# Editing a helical minibinder against MntR

The target, transcriptional regulator MntR from Thermodesulfobacteriota (possibly one domain of it): MDGLSASQEDYLEVIFHLSRDKRQARAKDIAQALKVSRASVTEALRGLSKRKLINYAPYEAISLTVGGRKAALDVVQRHQALKNFFIRILAVDEDLADRGACRVEHAAPPEIIKRLTALGLFLEKRDKALLAEFTNSLSSADNKRL

The starting binder, 86 residues: SAAALIGLYDYLKDVIIEYTKKKVKQGNKDLAKAEAKLAKDPGNEEYKEKVDLIKDYIDNTEVVGKEALEDLKEVFTQAIKAFLNN

This is the structural model for those sequences.
Amino acid sequence: MDGLSASQEDYLEVIFHLSRDKRQARAKDIAQALKVSRASVTEALRGLSKRKLINYAPYEAISLTVGGRKAALDVVQRHQALKNFFIRILAVDEDLADRGACRVEHAAPPEIIKRLTALGLFLEKRDKALLAEFTNSLSSADNKRL
Amino acid sequence: SAAALIGLYDYLKDVIIEYTKKKVKQGNKDLAKAEAKLAKDPGNEEYKEKVDLIKDYIDNTEVVGKEALEDLKEVFTQAIKAFLNN
């Protein structure tokens, strides 16, 4: 097992978000965000600390190491890129796109997700008018059937 | 086109299925190794914990794959419905 588990990636992503804007992540906030017990959080944080992805010490806020921040940023970027592909290319609503991106990003090879999202960005960059036309055809679906 | 969306869905579905199978297959190989070590030293708590962790990894990998397939289907169902109702 040389890579991060889906669970470990979820923890890193939450820690990254909780650490924004000079805030510091706390075990109780992680547990609340992931809807898991405090005991489960403690076990997961110990594993991440063993991998040198976080700084984890008694009575201190949890913080990302340099390597942990890089890994967390990669996870966040993959999630956002796939979510944006679902919204912008497939015209899917934000809630479903967010849930779908979260689950699909952990179940597919990162290189496939990278290529898919790169295609989406290329289409947006090169042909905004065509993309807007495609998107409008999808969003006017309420008034038409096949 | 709707055919293009269905094709993309089928492709991504197969990608997820194959990736899940690959990870489970590797996990089962690692489990066999860990169980062999435990059999040679049955009272070793570290080896017992390793076996349990690998089993949990395999189970979690399968659940993640199944949940991803469910959400992928829902995403593309919404996309196709929106396209066909245009």

The site combined a hydrophobic patch on the target (Phe85, Phe86, Leu90, Leu96, Val104, Pro109, Ile112) with charged neighbors (Asp93, Arg99, Arg103), and extended to Ala6 near its N-terminus. Two binder helices lay across this surface.

Each step applied its edits to the working design, meaning the best one so far. All structures, and every verdict on whether binding rose, fell or held, were computed rather than measured.

## The hydrophobic patch and its rim

Step 1, Y11V+E49Q+E74D+A79S, left predicted binding about the same and was not kept. Binder Asp74 preserved glutamate's salt bridge to target Arg99, and Ser79 added a hydrogen bond to the backbone of target Leu90. The binder shifted, trading some packing contacts for others without net benefit.

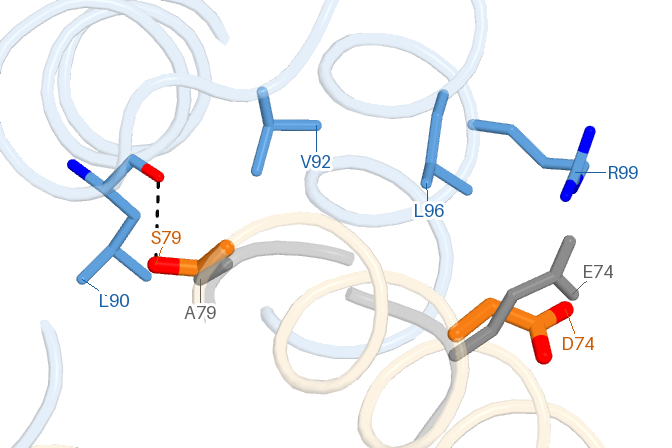
E74D and A79S beside target Leu90, Leu96 and Arg99, with old side chains gray, new ones orange and target residues blue. Each close-up shows one of several predicted models, with close polar atoms joined by dashes; only those that persist from model to model count as bonds in the text.

Step 2, Y11V+V75A+N85W+N86D, was predicted to weaken binding. The variant could not be placed reliably. Of the replaced residues, only Val75 had packed firmly, against target Phe86 and Leu96, so alanine may have left a hydrophobic gap.

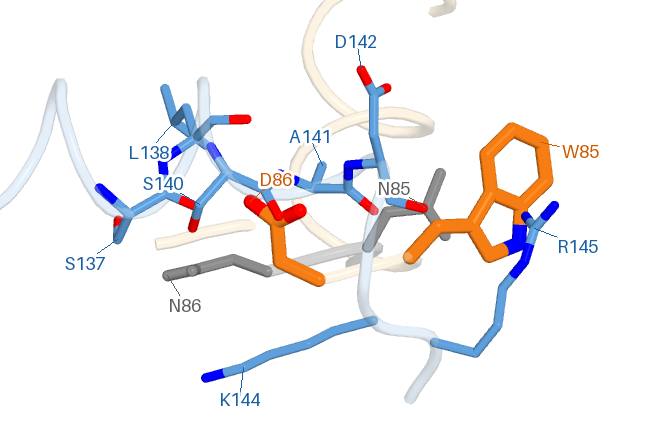
N85W and N86D, overlaid on the earlier pose, near target Ser137, Leu138 and Lys144.

In step 3, V15L+E67W+Q78R+N86H was expected to hurt. No dependable pose emerged. Binder Gln78 had hydrogen-bonded to target Asp93, including its backbone, a geometry that the longer arginine might not reproduce, though the other edits could share the blame.

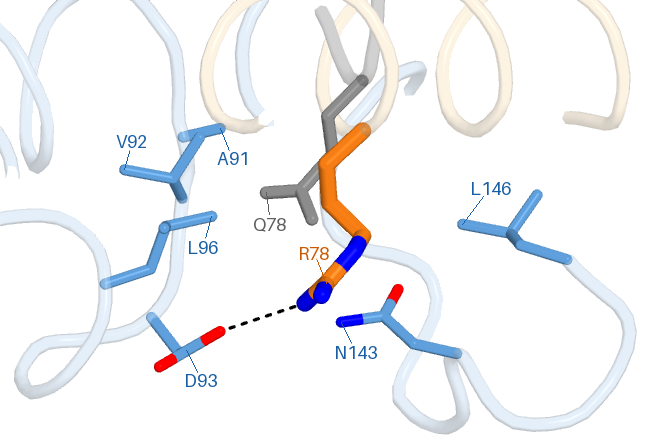
Q78R near target Val92, Asp93 and Leu96.

## The target's N-terminus and the Asp93 loop

Step 4, N60D+V64T, was predicted to strengthen binding greatly and became the working design. Binder Asn60 had only grazed target Ala6, whereas Asp60 lay against target Ser5 and hydrogen-bonded to the backbone of Ala6 and Ser7. These two begin a helix, where exposed NH groups suit a carboxylate.

Thr64 kept just Ala6 of valine's target partners, while binder Lys23 gained a hydrogen bond to the backbone of target His106, and binder Glu49 a salt bridge to target Lys50. Helix capping is a plausible explanation, but the edits were not tested separately.

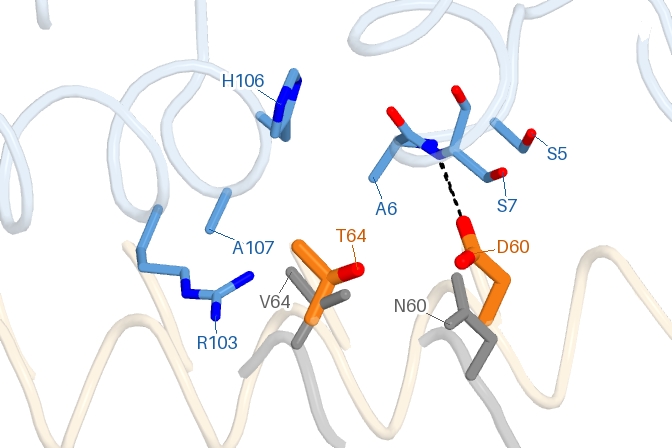
N60D and V64T beside target Ser5, Ala6, Ser7 and His106.

With Y57N+Q78M, step 5 was predicted to bind far worse. Binder Tyr57 had covered target Met1 and Ser5, while asparagine scarcely reached Ser5. Met78 still met target Leu96 but lacked the amide that had bonded to target Asp93. Both ends of the interface thus lost contacts.

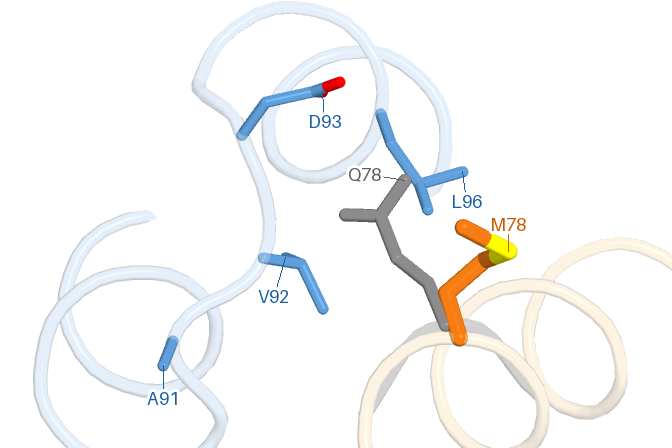
Q78M beside target Val92, Asp93 and Leu96.

## Around target Ala107 and Met1

Step 6, I16L+L53V, made no real difference to predicted binding and was dropped. Binder Leu16 retained target Val104 and Ala107 and added Ala108, suggesting room for a similarly sized hydrophobe. Position 53 remained peripheral.

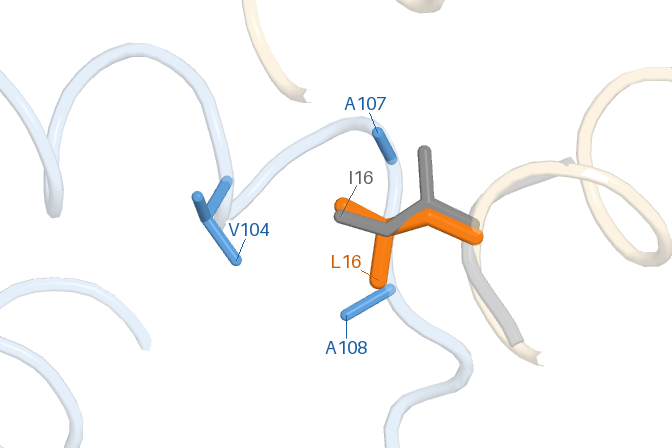
I16L against target Val104, Ala107 and Ala108.

Step 7, V15L+I16W, was predicted to destabilize the complex severely. Binder Val15 had rested on target Pro109 and Ile112, and Ile16 on target Val104 and Ala107. Extra bulk may have crowded this face, although the variant's placement was too uncertain to tell.

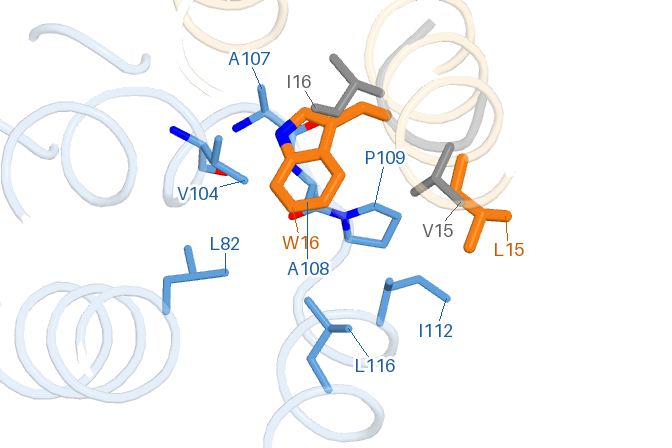
V15L and I16W, overlaid on the earlier pose, near target Val104, Pro109 and Ile112.

Y57E+T64E, in step 8, was predicted to weaken binding. Glu57 lost tyrosine's packing on target Met1 and Ser5, and Glu64 only brushed target Ala6 and Ala107. The binder shifted and its Asp60 lost both backbone hydrogen bonds, so additional acids nearby apparently disturbed the cap.

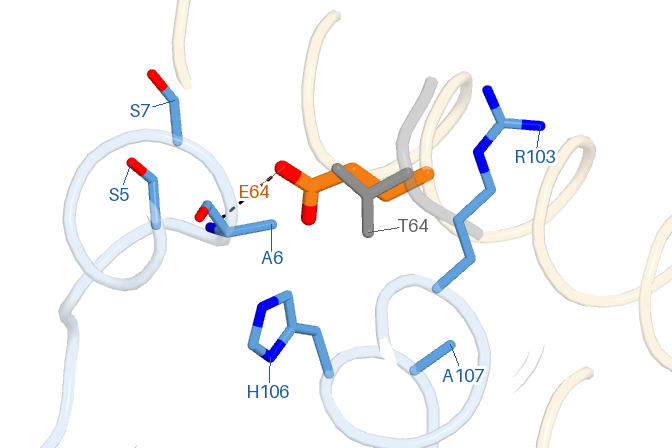
T64E near target Ala6, His106 and Ala107.

Step 9, Y11Q+K23L+K50L+A68Q, was expected to hurt badly. The binder adopted a different pose. Its small Ala68 had nestled against target Arg103 and Val104, where glutamine may not fit, but its Lys23 bond to target His106 and Tyr11 contact with target Ile112 vanished too.

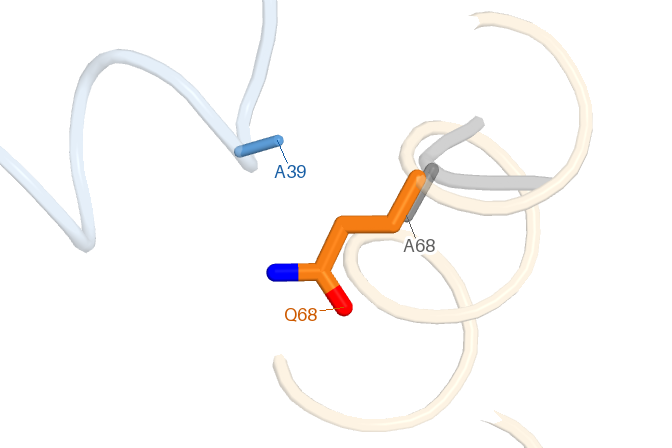
A68Q near target Ala39, with the old binder overlaid on the new pose.

Predicted binding held steady in step 10, Y57F+E74A, which was not adopted. Binder Phe57 covered target Met1 and Ser5 as tyrosine had, suggesting that the ring mattered more than the hydroxyl. Ala74 gave up the salt bridge to target Arg99, apparently at little cost.

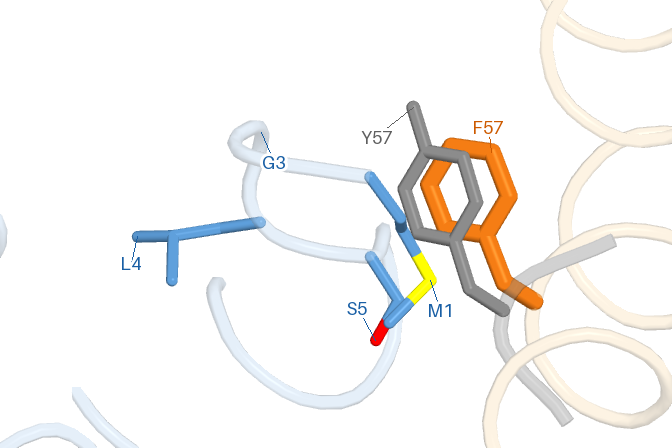
Y57F against target Met1 and Ser5.

## Around target Phe86, Leu96 and Pro109

Step 11, Y57I+V75L, was predicted to bind much worse. Binder Leu75 kept target Phe86 and Leu96 and added Val92, but Ile57 lost target Met1 and hardly met Ser5. The missing ring is the visible loss, though leucine's shape may also have fitted poorly.

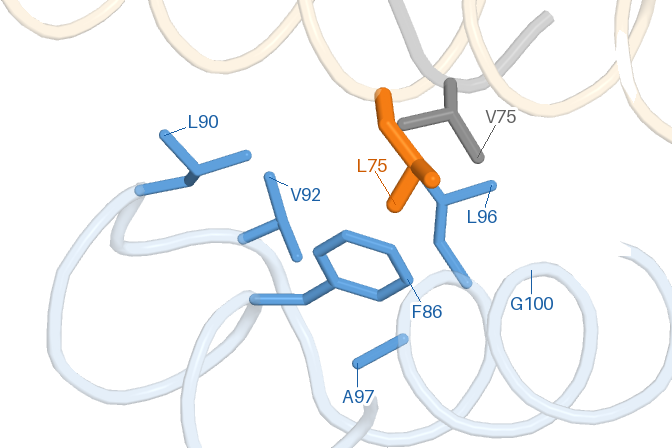
V75L among target Phe86, Val92 and Leu96.

In step 12, V15I+V75I was predicted to preserve binding, and the working design stayed as it was. Binder Ile15 kept valine's partners, while Ile75 reached target Val92 as well as Phe86 and Leu96. Both positions seemed to tolerate an extra carbon on a beta-branched side chain.

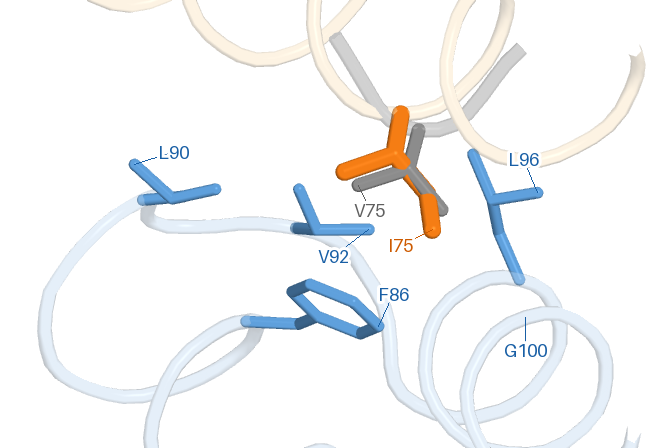
V75I among target Phe86, Val92 and Leu96.

Step 13, Y19I+A79E, was predicted to weaken binding sharply. The binder moved to another pose, with neither position in steady contact. Its Tyr19 had spanned target Ala107, Ala108 and Pro109, and its Ala79 had sat against target Leu90. Either removing the broad ring or pressing a charge against leucine could explain this.

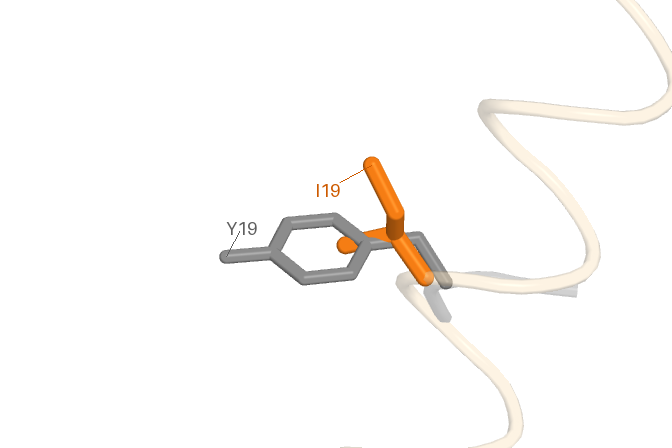
Y19I, with the old binder overlaid on the new pose and no target residue close enough to draw.

L5M+Q78L, in step 14, was predicted to destabilize the complex. Binder position 5 stayed marginal, while Leu78 kept target Leu96 but lost Val92 and the hydrogen bonds to Asp93. As with methionine earlier, hydrophobic contact seemed a poor substitute for glutamine's amide.

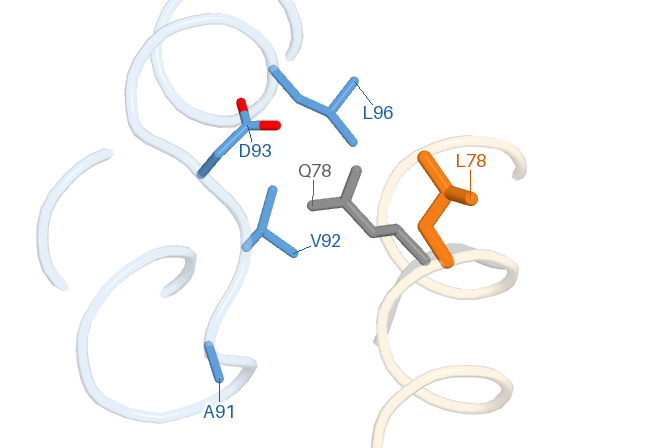
Q78L beside target Val92, Asp93 and Leu96.

Step 15, K50R+D71L+V75I+A82K, was predicted to bind better, and all four edits were carried forward. Binder Leu71 exchanged aspartate's salt bridge to target Arg103 for packing along Arg99, Gly100 and Arg103, a reminder that arginine has a nonpolar stem. Where Ala82 had merely skimmed target Ala91, Lys82 hydrogen-bonded to its backbone and formed a salt bridge with target Asp93.

Ile75 again reached target Val92, and Arg50 made only glancing contact with target Met1. Since V75I had brought no gain in step 12, binder positions 71 and 82 are the likelier contributors, though neither was isolated.

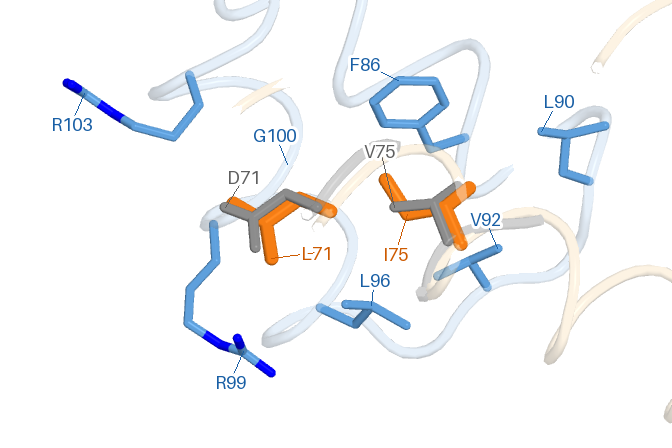
D71L and V75I against target Phe86, Val92, Arg99, Gly100 and Arg103.

Step 16, Y19I+Q78W, was expected to hurt severely. The binder settled elsewhere, losing its Tyr19 packing around target Pro109 and its Gln78 bonds to target Asp93. Both variants containing Y19I changed pose, which casts suspicion on that edit without clearing tryptophan.

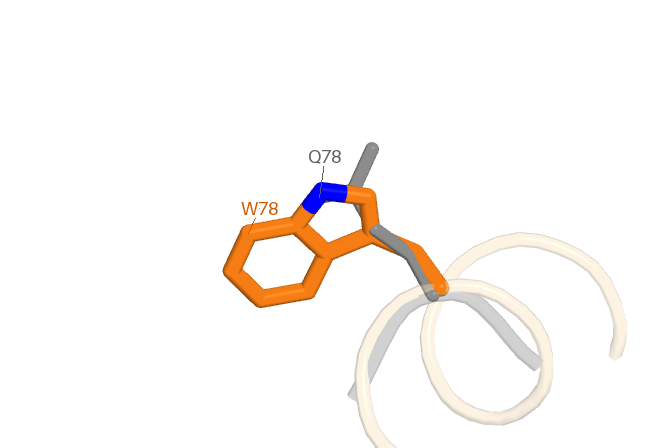
Q78W, with the old binder overlaid on the new pose and no target residue close enough to draw.

## Along both binder helices

In step 17, V15A+Y57D+I75T+N86Q was predicted to bind worse. Binder Ala15 lost target Ile112, Asp57 lost target Ser5, and Thr75 lost target Leu96. Smaller or more polar side chains probably thinned the packing, and a new hydrogen bond from binder Tyr11 to target Arg115 did not compensate.

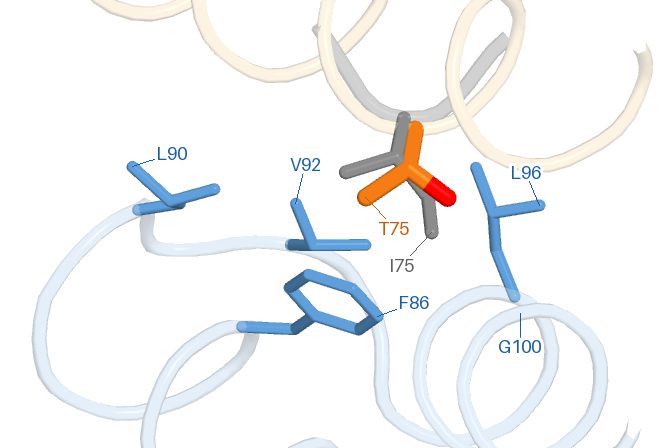
I75T among target Phe86, Val92 and Leu96.

Step 18, I16K+L53E+Y57L+D60Y, was predicted to destabilize the complex greatly. Without a trustworthy pose, the cause remains an inference. The edits removed the binder's capping carboxylate and its Tyr57 ring, and put a charge where Ile16 had met target Ala107.

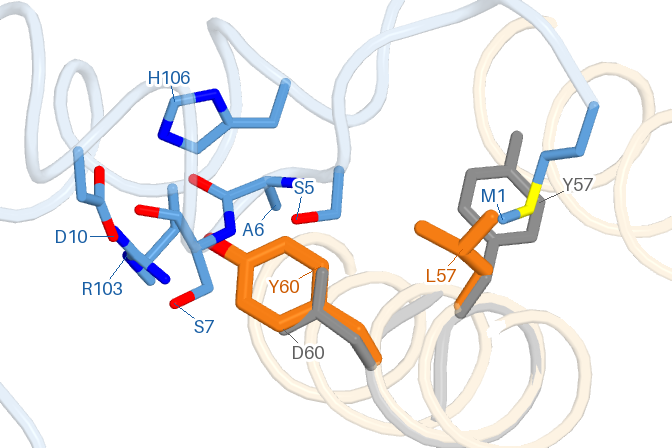
D60Y and Y57L, overlaid on the earlier pose, near target Met1, Ser5, Ala6 and Ser7.

## The whole interface

The best design came from step 15, carried K50R+N60D+V64T+D71L+V75I+A82K, and was predicted to bind far better than the start.

Its sequence: SAAALIGLYDYLKDVIIEYTKKKVKQGNKDLAKAEAKLAKDPGNEEYKERVDLIKDYIDDTEVTGKEALELLKEIFTQAIKKFLNN

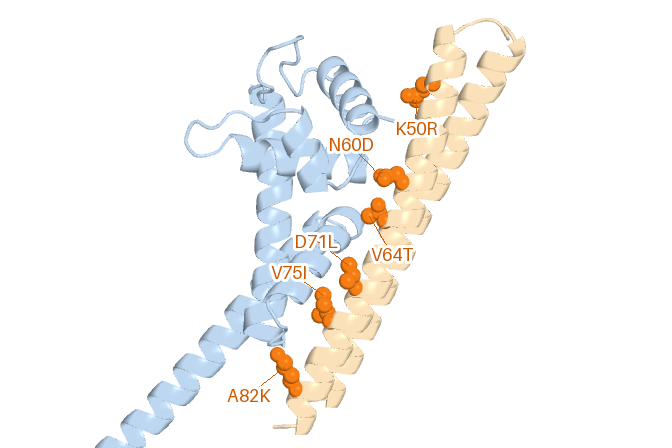
The final complex, with the target pale blue, the binder pale orange and side chains that differ from the start as orange spheres.

The predictions favored a binder with polar anchors at both ends of a snug hydrophobic middle. At one end, binder Asp60, introduced with Thr64, capped the target helix at Ala6 and Ser7, while tyrosine or phenylalanine at binder position 57 covered target Met1 and Ser5. At the other, binder Gln78 and Lys82 engaged the target loop from Ala91 to Asp93.

Between them, the favored binder had valine or isoleucine at 15 and 75, isoleucine or leucine at 16, tyrosine at 19, leucine at 71, and alanine at 68 and 79. Its salt bridge from position 74 looked dispensable.

Although the evidence came from combined edits, the predictions argued against replacing the binder's Asp60 or Gln78, removing its rings at 19 or 57, shrinking 75, or putting bulky or charged side chains at 16, 64, 68 and 79.